The starting design was a nanobody (VHH) modelled against aspartate 1-decarboxylase, lying across a surface of loops, strands and a short stretch of helix. All structures and shifts in binding described here came from computed assessments of predicted complexes, and none was measured.

Target sequence: MRNLLRSKIHRAYITSTDADYIGSIIIDRELMDRADLWDYEKVLICDVTNGNRWETYVLPGDRGSGRVSVQGAGARLCDVGDCVIILSFDVSDRPVDPKMILVDRNNRFVEYLEGVPVEEPVH

Starting nanobody: DVQLVESGGGLVQPGGSLRLSCAASGFTGNIYQMSWFRQAPGKEREFIGAINWKDGSTYYADSEKGRFTISRDNSKNTLYLQMNSLRPEDTAVYYCAALAYDYGRSGRSKDYWGQGTLVTVSS

Predicted structure:
Amino acid sequence: MRNLLRSKIHRAYITSTDADYIGSIIIDRELMDRADLWDYEKVLICDVTNGNRWETYVLPGDRGSGRVSVQGAGARLCDVGDCVIILSFDVSDRPVDPKMILVDRNNRFVEYLEGVPVEEPVH
Amino acid sequence: DVQLVESGGGLVQPGGSLRLSCAASGFTGNIYQMSWFRQAPGKEREFIGAINWKDGSTYYADSEKGRFTISRDNSKNTLYLQMNSLRPEDTAVYYCAALAYDYGRSGRSKDYWGQGTLVTVSS
Repeated sequence: MRNLLRSKIHRAYITSTDADYIGSIIIDRELMDRADLWDYEKVLICDVTNGNRWETYVLPGDRGSGRVSVQGAGARLCDVGDCVIILSFDVSDRPVDPKMILVDRNNRFVEYLEGVPVEEPVH
Repeated sequence: DVQLVESGGGLVQPGGSLRLSCAASGFTGNIYQMSWFRQAPGKEREFIGAINWKDGSTYYADSEKGRFTISRDNSKNTLYLQMNSLRPEDTAVYYCAALAYDYGRSGRSKDYWGQGTLVTVSS
């Protein structure tokens, strides 16, 4: 069994934080649908701005809101305006075809990403 | 059938106030979140804010300047938008939206939209 990437939202921007609320990350429903993220799905958040990483679960924000809200203990690891990468993984013994998306500064869907070809292996 | 019916729109002078209502009916499962959007002529639809239907917590778009307040009455399944200090640029069709779960369904919510109510701010 391997832990394989299933979903990725690349370089979204945090729109609000609330450390005193019950922990989750709220993500615009359009982005969740594009990246095939489900309500309550576990995700890894990688903060590009400060280097912190944490895990939480996803809840939907309104479609077209651009909302990316970090709640609970994760809010202590980031600030509003931080750039993040949001990842979800499958446990599988077979290859997974991941849904990877790029978003713009306003958290609007731009395009699907494909893997970057490795031109030359290093040996 | 699921229905979201907005009311309370109309003509108001600059500096005035309006209270919009959105009555929700026909939902087979739990409403998770309700929200307000607006769309000015020739512009994209703009998120105003949302309220968690269970605990009443609110989230407002960064562009909101504190003139608008979202509230709800769970006993009537009604969402409210209190708009104060209205300006001509607030002229728009105001839409109610909901994220809700279907009866007997897994962890995937659906989007619902109202028909909108027109607010005109003019001398």

Residues are numbered sequentially along each chain, without an antibody numbering scheme. The nanobody was centred on the target segment from Leu59 to Arg67. Its Gln33 and Ser35 hydrogen-bonded to target Asp62, which also lay against framework residues Phe37 and Phe47. On one flank, CDR2 met target Tyr21. On the other, CDR3 reached a charged patch that included target Arg29, Asp33, Asp39 and Arg63. This was the first working design, meaning the best so far, from which each variant was made and against which it was judged.

## Variant 1: position 59

Glutamate was put in place of the binder's Tyr59, a CDR2 residue that hydrogen-bonded to target Thr15 and rested against Ser16 and Arg67. Predicted binding was greatly reduced, and no reliable complex emerged. A possible attraction to Arg67 apparently could not replace the ring's broad surface and the reach of its hydroxyl.

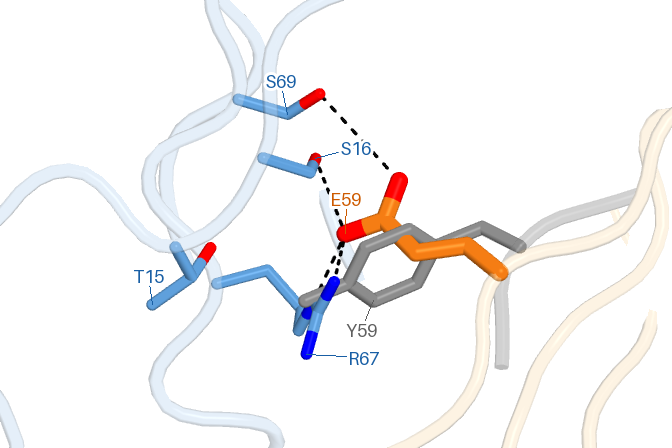
Glutamate (orange, the new side chain) in place of Tyr59 (gray, the old), with target Thr15, Ser16, Arg67 and Ser69 in blue. Here and below, any dashes link polar atoms that lie close in one sampled model; the description keeps to bonds found in a majority of the models.

## Variant 2: position 32

Phenylalanine in place of Tyr32 removed the hydroxyl from a CDR1 ring lying on target Leu59 and Pro60. Predicted binding was essentially unchanged, and tyrosine stayed. The new ring kept the Pro60 contact but not Leu59, and a salt bridge between binder Glu44 and the target's Arg108 disappeared. The hydroxyl seemed to contribute little.

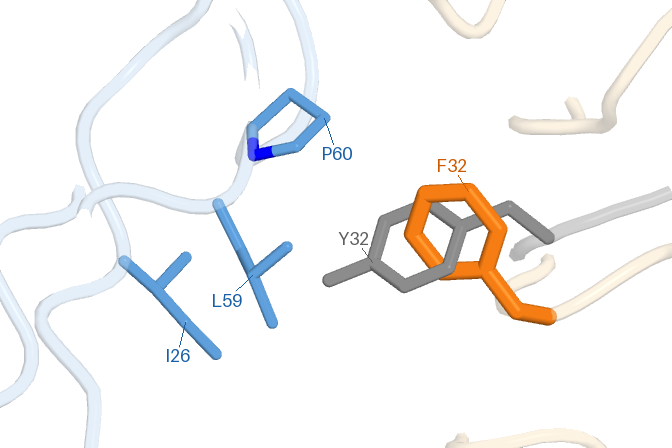
Phenylalanine in place of Tyr32, beside target Ile26, Leu59 and Pro60.

## Variant 3: position 99

In CDR3, aspartate went in place of Leu99, which sat against target Pro60 and Gly61. The variant was predicted to bind far more weakly. It could not be placed with confidence, perhaps because a short, strongly hydrated carboxylate is poor cover for a proline ring and its neighbouring backbone.

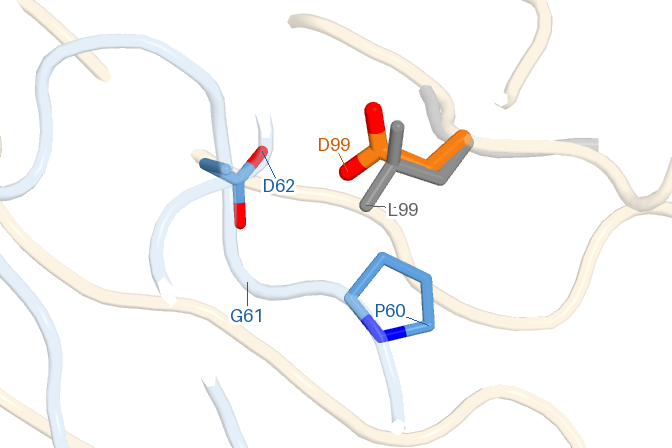
Aspartate in place of Leu99, overlaid on the working design's pose, with target Pro60, Gly61 and Asp62.

## Variant 4: position 111

Serine was tried in place of Asp111, the CDR3 residue that formed a salt bridge with target Arg63. Predicted binding fell sharply, leaving the arrangement of the complex uncertain. Serine can hydrogen-bond but carries no charge, so loss of the ion pair was the likely cause.

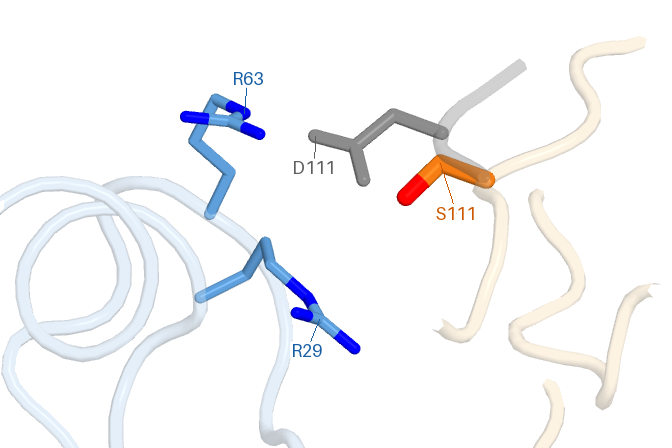
Serine in place of Asp111, near target Arg29 and Arg63.

## Variant 5: position 99

Arginine in place of the binder's Leu99 set a long, positive side chain where leucine had met target Pro60 and Gly61. The result was a large reduction in predicted binding, with no dependable placement. Although target Asp62 was close, so were Arg29 and Arg63, and both bulk and repulsion may have counted against the change.

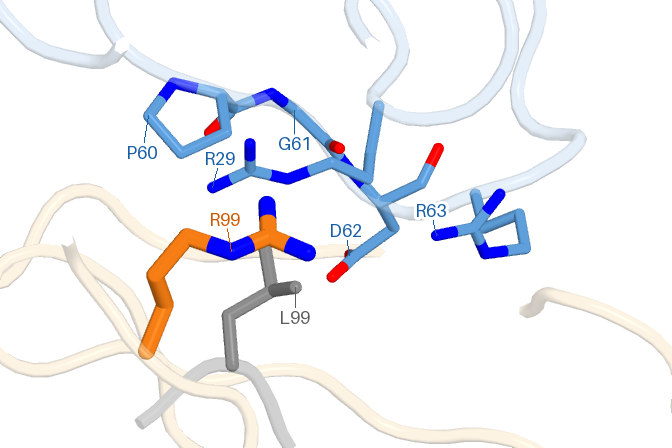
Arginine in place of Leu99, with target Arg29 and Pro60 through Arg63.

## Variant 6: position 107

This variant carried glutamate in place of Gly107, a CDR3 residue that only grazed target Asp39. It was predicted to bind much more weakly, and its contacts could not be established. The new acid may have been repelled by Asp39, or the loop may have needed a backbone shape that glycine adopts most easily.

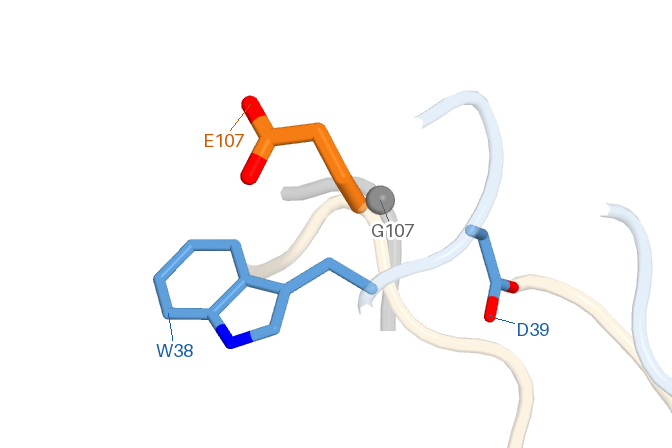
Glutamate in place of Gly107, next to target Trp38 and Asp39.

## Variant 7: position 32

Tryptophan in place of the binder's Tyr32 enlarged the ring over target Leu59 and Pro60. Predicted binding was improved, and this became the working design. Tryptophan kept both contacts and added a hydrogen bond to the backbone of Pro60. The indole probably suited the site because it offers a wide nonpolar face together with an NH able to donate to a carbonyl.

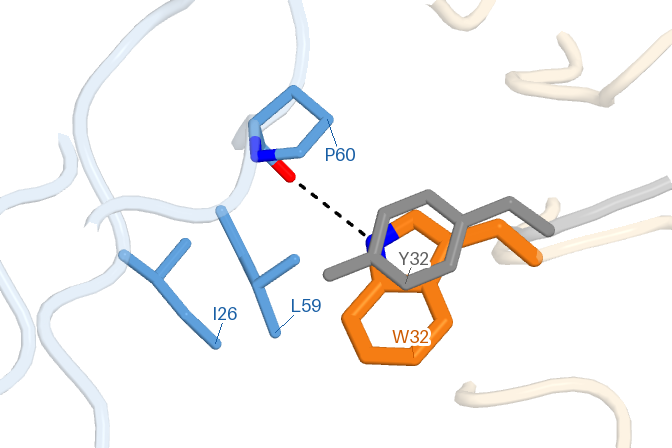
Tryptophan in place of Tyr32, beside target Ile26, Leu59 and Pro60.

## Variant 8: position 99

Tyrosine was put in place of the binder's Leu99, which in the new working design touched target Pro60, Gly61 and Asp62. Predicted binding dropped steeply, and no convincing pose was found. Since tyrosine is uncharged, the result suggested that size and shape also mattered here, with a rigid ring fitting less well than a compact, branched chain.

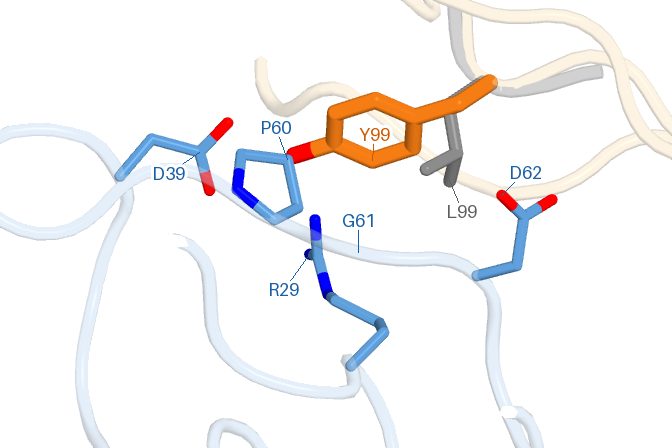
Tyrosine in place of Leu99, overlaid on the working design's pose, with target Arg29, Asp39 and Pro60 through Asp62.

## Variant 9: position 33

Arginine went in place of Gln33, a CDR1 residue that by now hydrogen-bonded to both target Asp62 and Arg67. The variant was predicted to bind far more weakly and had no settled position on the target. Glutamine's neutral amide can donate to an acid while accepting from a base. Arginine could have complemented Asp62, but probably conflicted with Arg67.

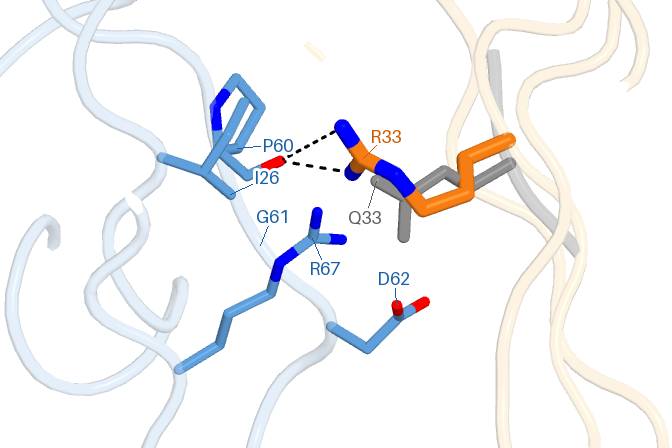
Arginine in place of Gln33, among target Ile26, Pro60, Gly61, Asp62 and Arg67.

## Variant 10: position 30

Serine was tried in place of Asn30, a CDR1 residue with no consistent hold on the target. Predicted binding improved, and the change joined Trp32 in the working design. Serine made no lasting contact either, so the contacts did not explain the gain. An effect on the loop's shape was one possibility.

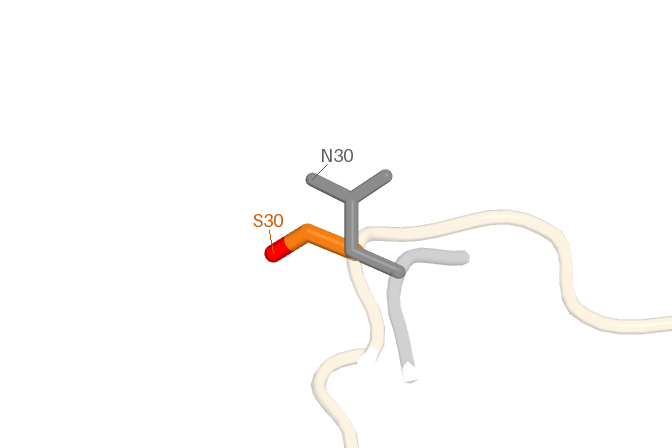
Serine in place of Asn30, with no target residue near enough to be shown.

## Variant 11: position 99

Lysine in place of the binder's Leu99 offered a flexible chain with a charged tip where leucine lay on target Pro60, Gly61 and Asp62. Predicted binding was greatly reduced, and the complex was poorly defined. Taken with aspartate, arginine and tyrosine, this pointed to a snug site that favored a medium-sized nonpolar side chain.

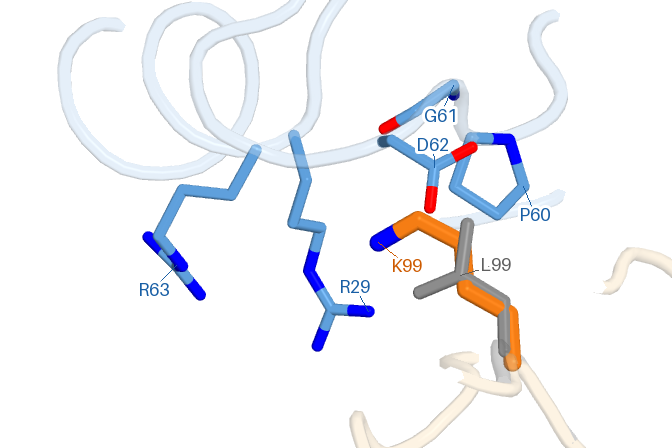
Lysine in place of Leu99, overlaid on the working design's pose, with target Arg29 and Pro60 through Arg63.

## Variant 12: position 97

At the base of CDR3, arginine went in place of Ala97, which made only glancing contact with target Asp62. A large loss of predicted binding followed, without a trustworthy pose. Binder residues already surrounded Asp62, so there was probably no room for so long a side chain, however complementary its charge.

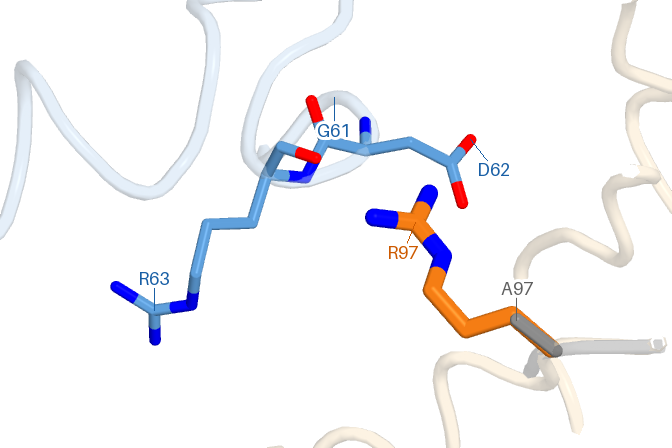
Arginine in place of Ala97, overlaid on the working design's pose, with target Gly61, Asp62 and Arg63.

## Variant 13: position 59

Tryptophan was put in place of the binder's Tyr59, which hydrogen-bonded to target Thr15 and lay against Thr15, Ser16 and Arg67. This variant was predicted to bind much more weakly. The indole stayed on Arg67 and hydrogen-bonded to Ser16, but lost Thr15. Elsewhere, binder Asp55 gained a hydrogen bond to target Tyr21, while binder Trp32 lost a contact with target Ile26. As glutamate had also fared poorly, the site seemed to favor tyrosine's particular combination of ring size and hydroxyl.

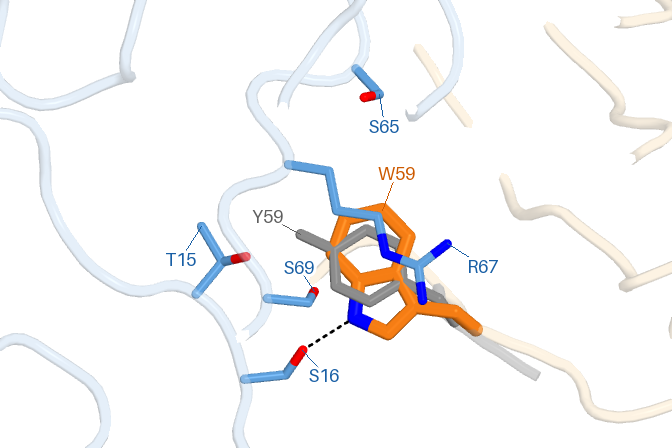
Tryptophan in place of Tyr59, with target Thr15, Ser16, Ser65, Arg67 and Ser69.

## Variant 14: position 111

Glutamate in place of the binder's Asp111 lengthened an acid that now formed salt bridges with target Arg29 and Arg63. The variant was predicted to bind more tightly and became the working design. Glutamate paired only with Arg63, so the gain did not come from added salt bridges at this position. Its extra methylene may have allowed a better aligned or less strained ion pair.

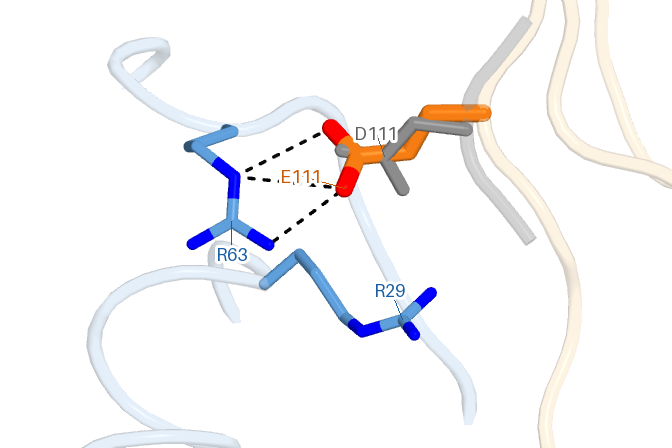
Glutamate in place of Asp111, near target Arg29 and Arg63.

## Variant 15: position 33

Arginine in place of the binder's Gln33 was tested with Ser30 and Glu111 now present, the glutamine still linking target Asp62 and Arg67. Predicted binding was again greatly reduced. This time contacts could be read: arginine gave up both links, hydrogen-bonded to the backbone of target Pro60 and brought its positive charge close to Arg67.

Binder Trp32 lost its own bond to Pro60 and its contact with target Ile26. In CDR2, Asn52 and Asp55 gained hydrogen bonds to target Tyr21, but Asp55 lost one to the backbone of target Ile22. Repulsion and the disturbance of neighbours likely outweighed the new bonds.

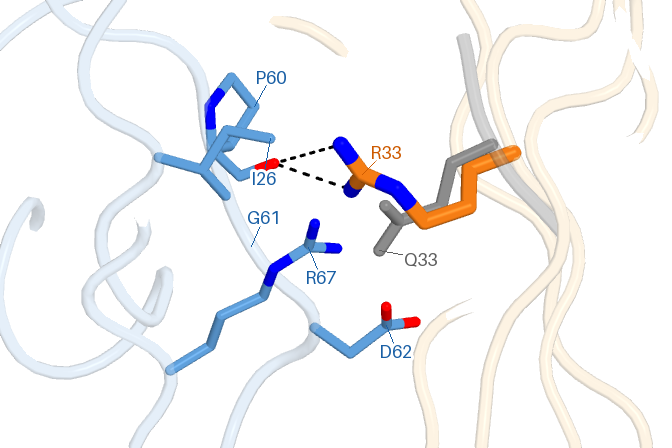
Arginine in place of Gln33, with target Ile26, Pro60 through Asp62, and Arg67.

## Variant 16: position 111

Leucine went in place of the binder's Glu111, the salt-bridge partner of target Arg63. Predicted binding declined sharply, and no reliable pose was obtained. With both polar serine and nonpolar leucine disfavored, negative charge appeared to be what this position supplied.

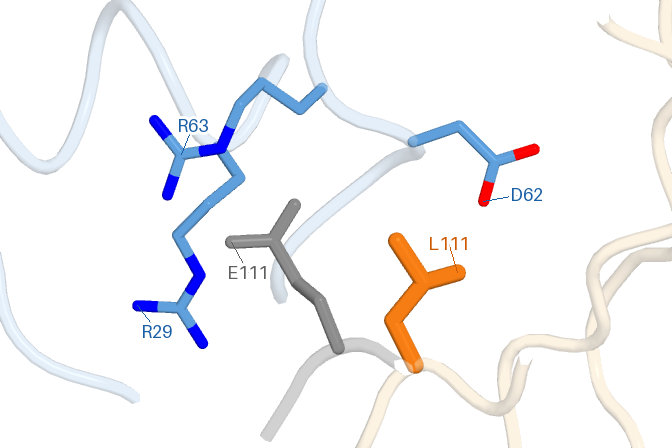
Leucine in place of Glu111, near target Arg29, Asp62 and Arg63.

## The resulting design

The best design overall was variant 14, with serine in place of Asn30, tryptophan in place of Tyr32 and glutamate in place of Asp111. Its predicted binding was greatly improved over the start, and its interface was modelled with confidence.

Final nanobody: DVQLVESGGGLVQPGGSLRLSCAASGFTGSIWQMSWFRQAPGKEREFIGAINWKDGSTYYADSEKGRFTISRDNSKNTLYLQMNSLRPEDTAVYYCAALAYDYGRSGRSKEYWGQGTLVTVSS

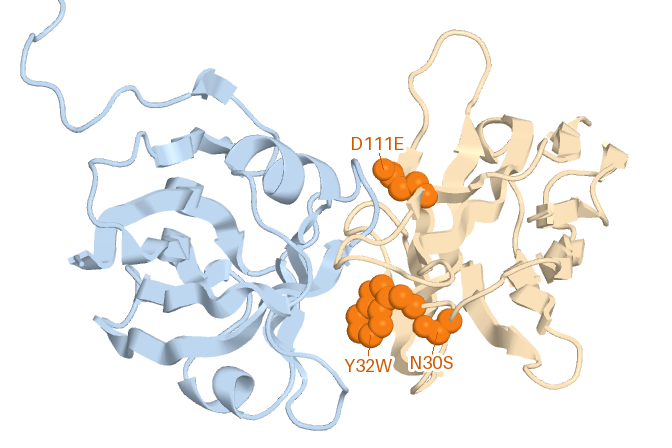
The whole final complex, with the target in pale blue, the binder in pale orange, and its changed side chains Ser30, Trp32 and Glu111 as orange spheres.

## What the predictions favored

At the centre, the predictions favored a close fit around target Leu59 through Asp62. Binder position 32 accepted each aromatic ring tried and did best with tryptophan, which covered target Ile26, Leu59 and Pro60 and bonded to the backbone. Leucine was preferred at 99, and neutral glutamine at 33, between target Asp62 and Arg67. Binder Ser35, Phe37 and Phe47 completed the enclosure of Asp62 but were not varied.

On the flanks, the favored binder residues were tyrosine at 59 and an acid at 111, preferably glutamate, facing target Arg63. Alanine at 97 and glycine at 107 were best retained, and serine was preferred at 30 for reasons the contacts did not reveal. Untested positions also carried the interface: binder Asp55 and Ser57 lay on target Tyr21, binder Tyr101 and Ser109 hydrogen-bonded to target Asp39, and binder Arg108 paired with target Asp33.

The predictions disfavored removing the charge at 111, putting glutamate or tryptophan at 59, and bringing charged or bulky side chains to 33, 97, 99 or 107. An opposite charge nearby on the target was not enough to justify a new charged residue, probably because acids and bases lay so close together on this surface and space between the partners was limited.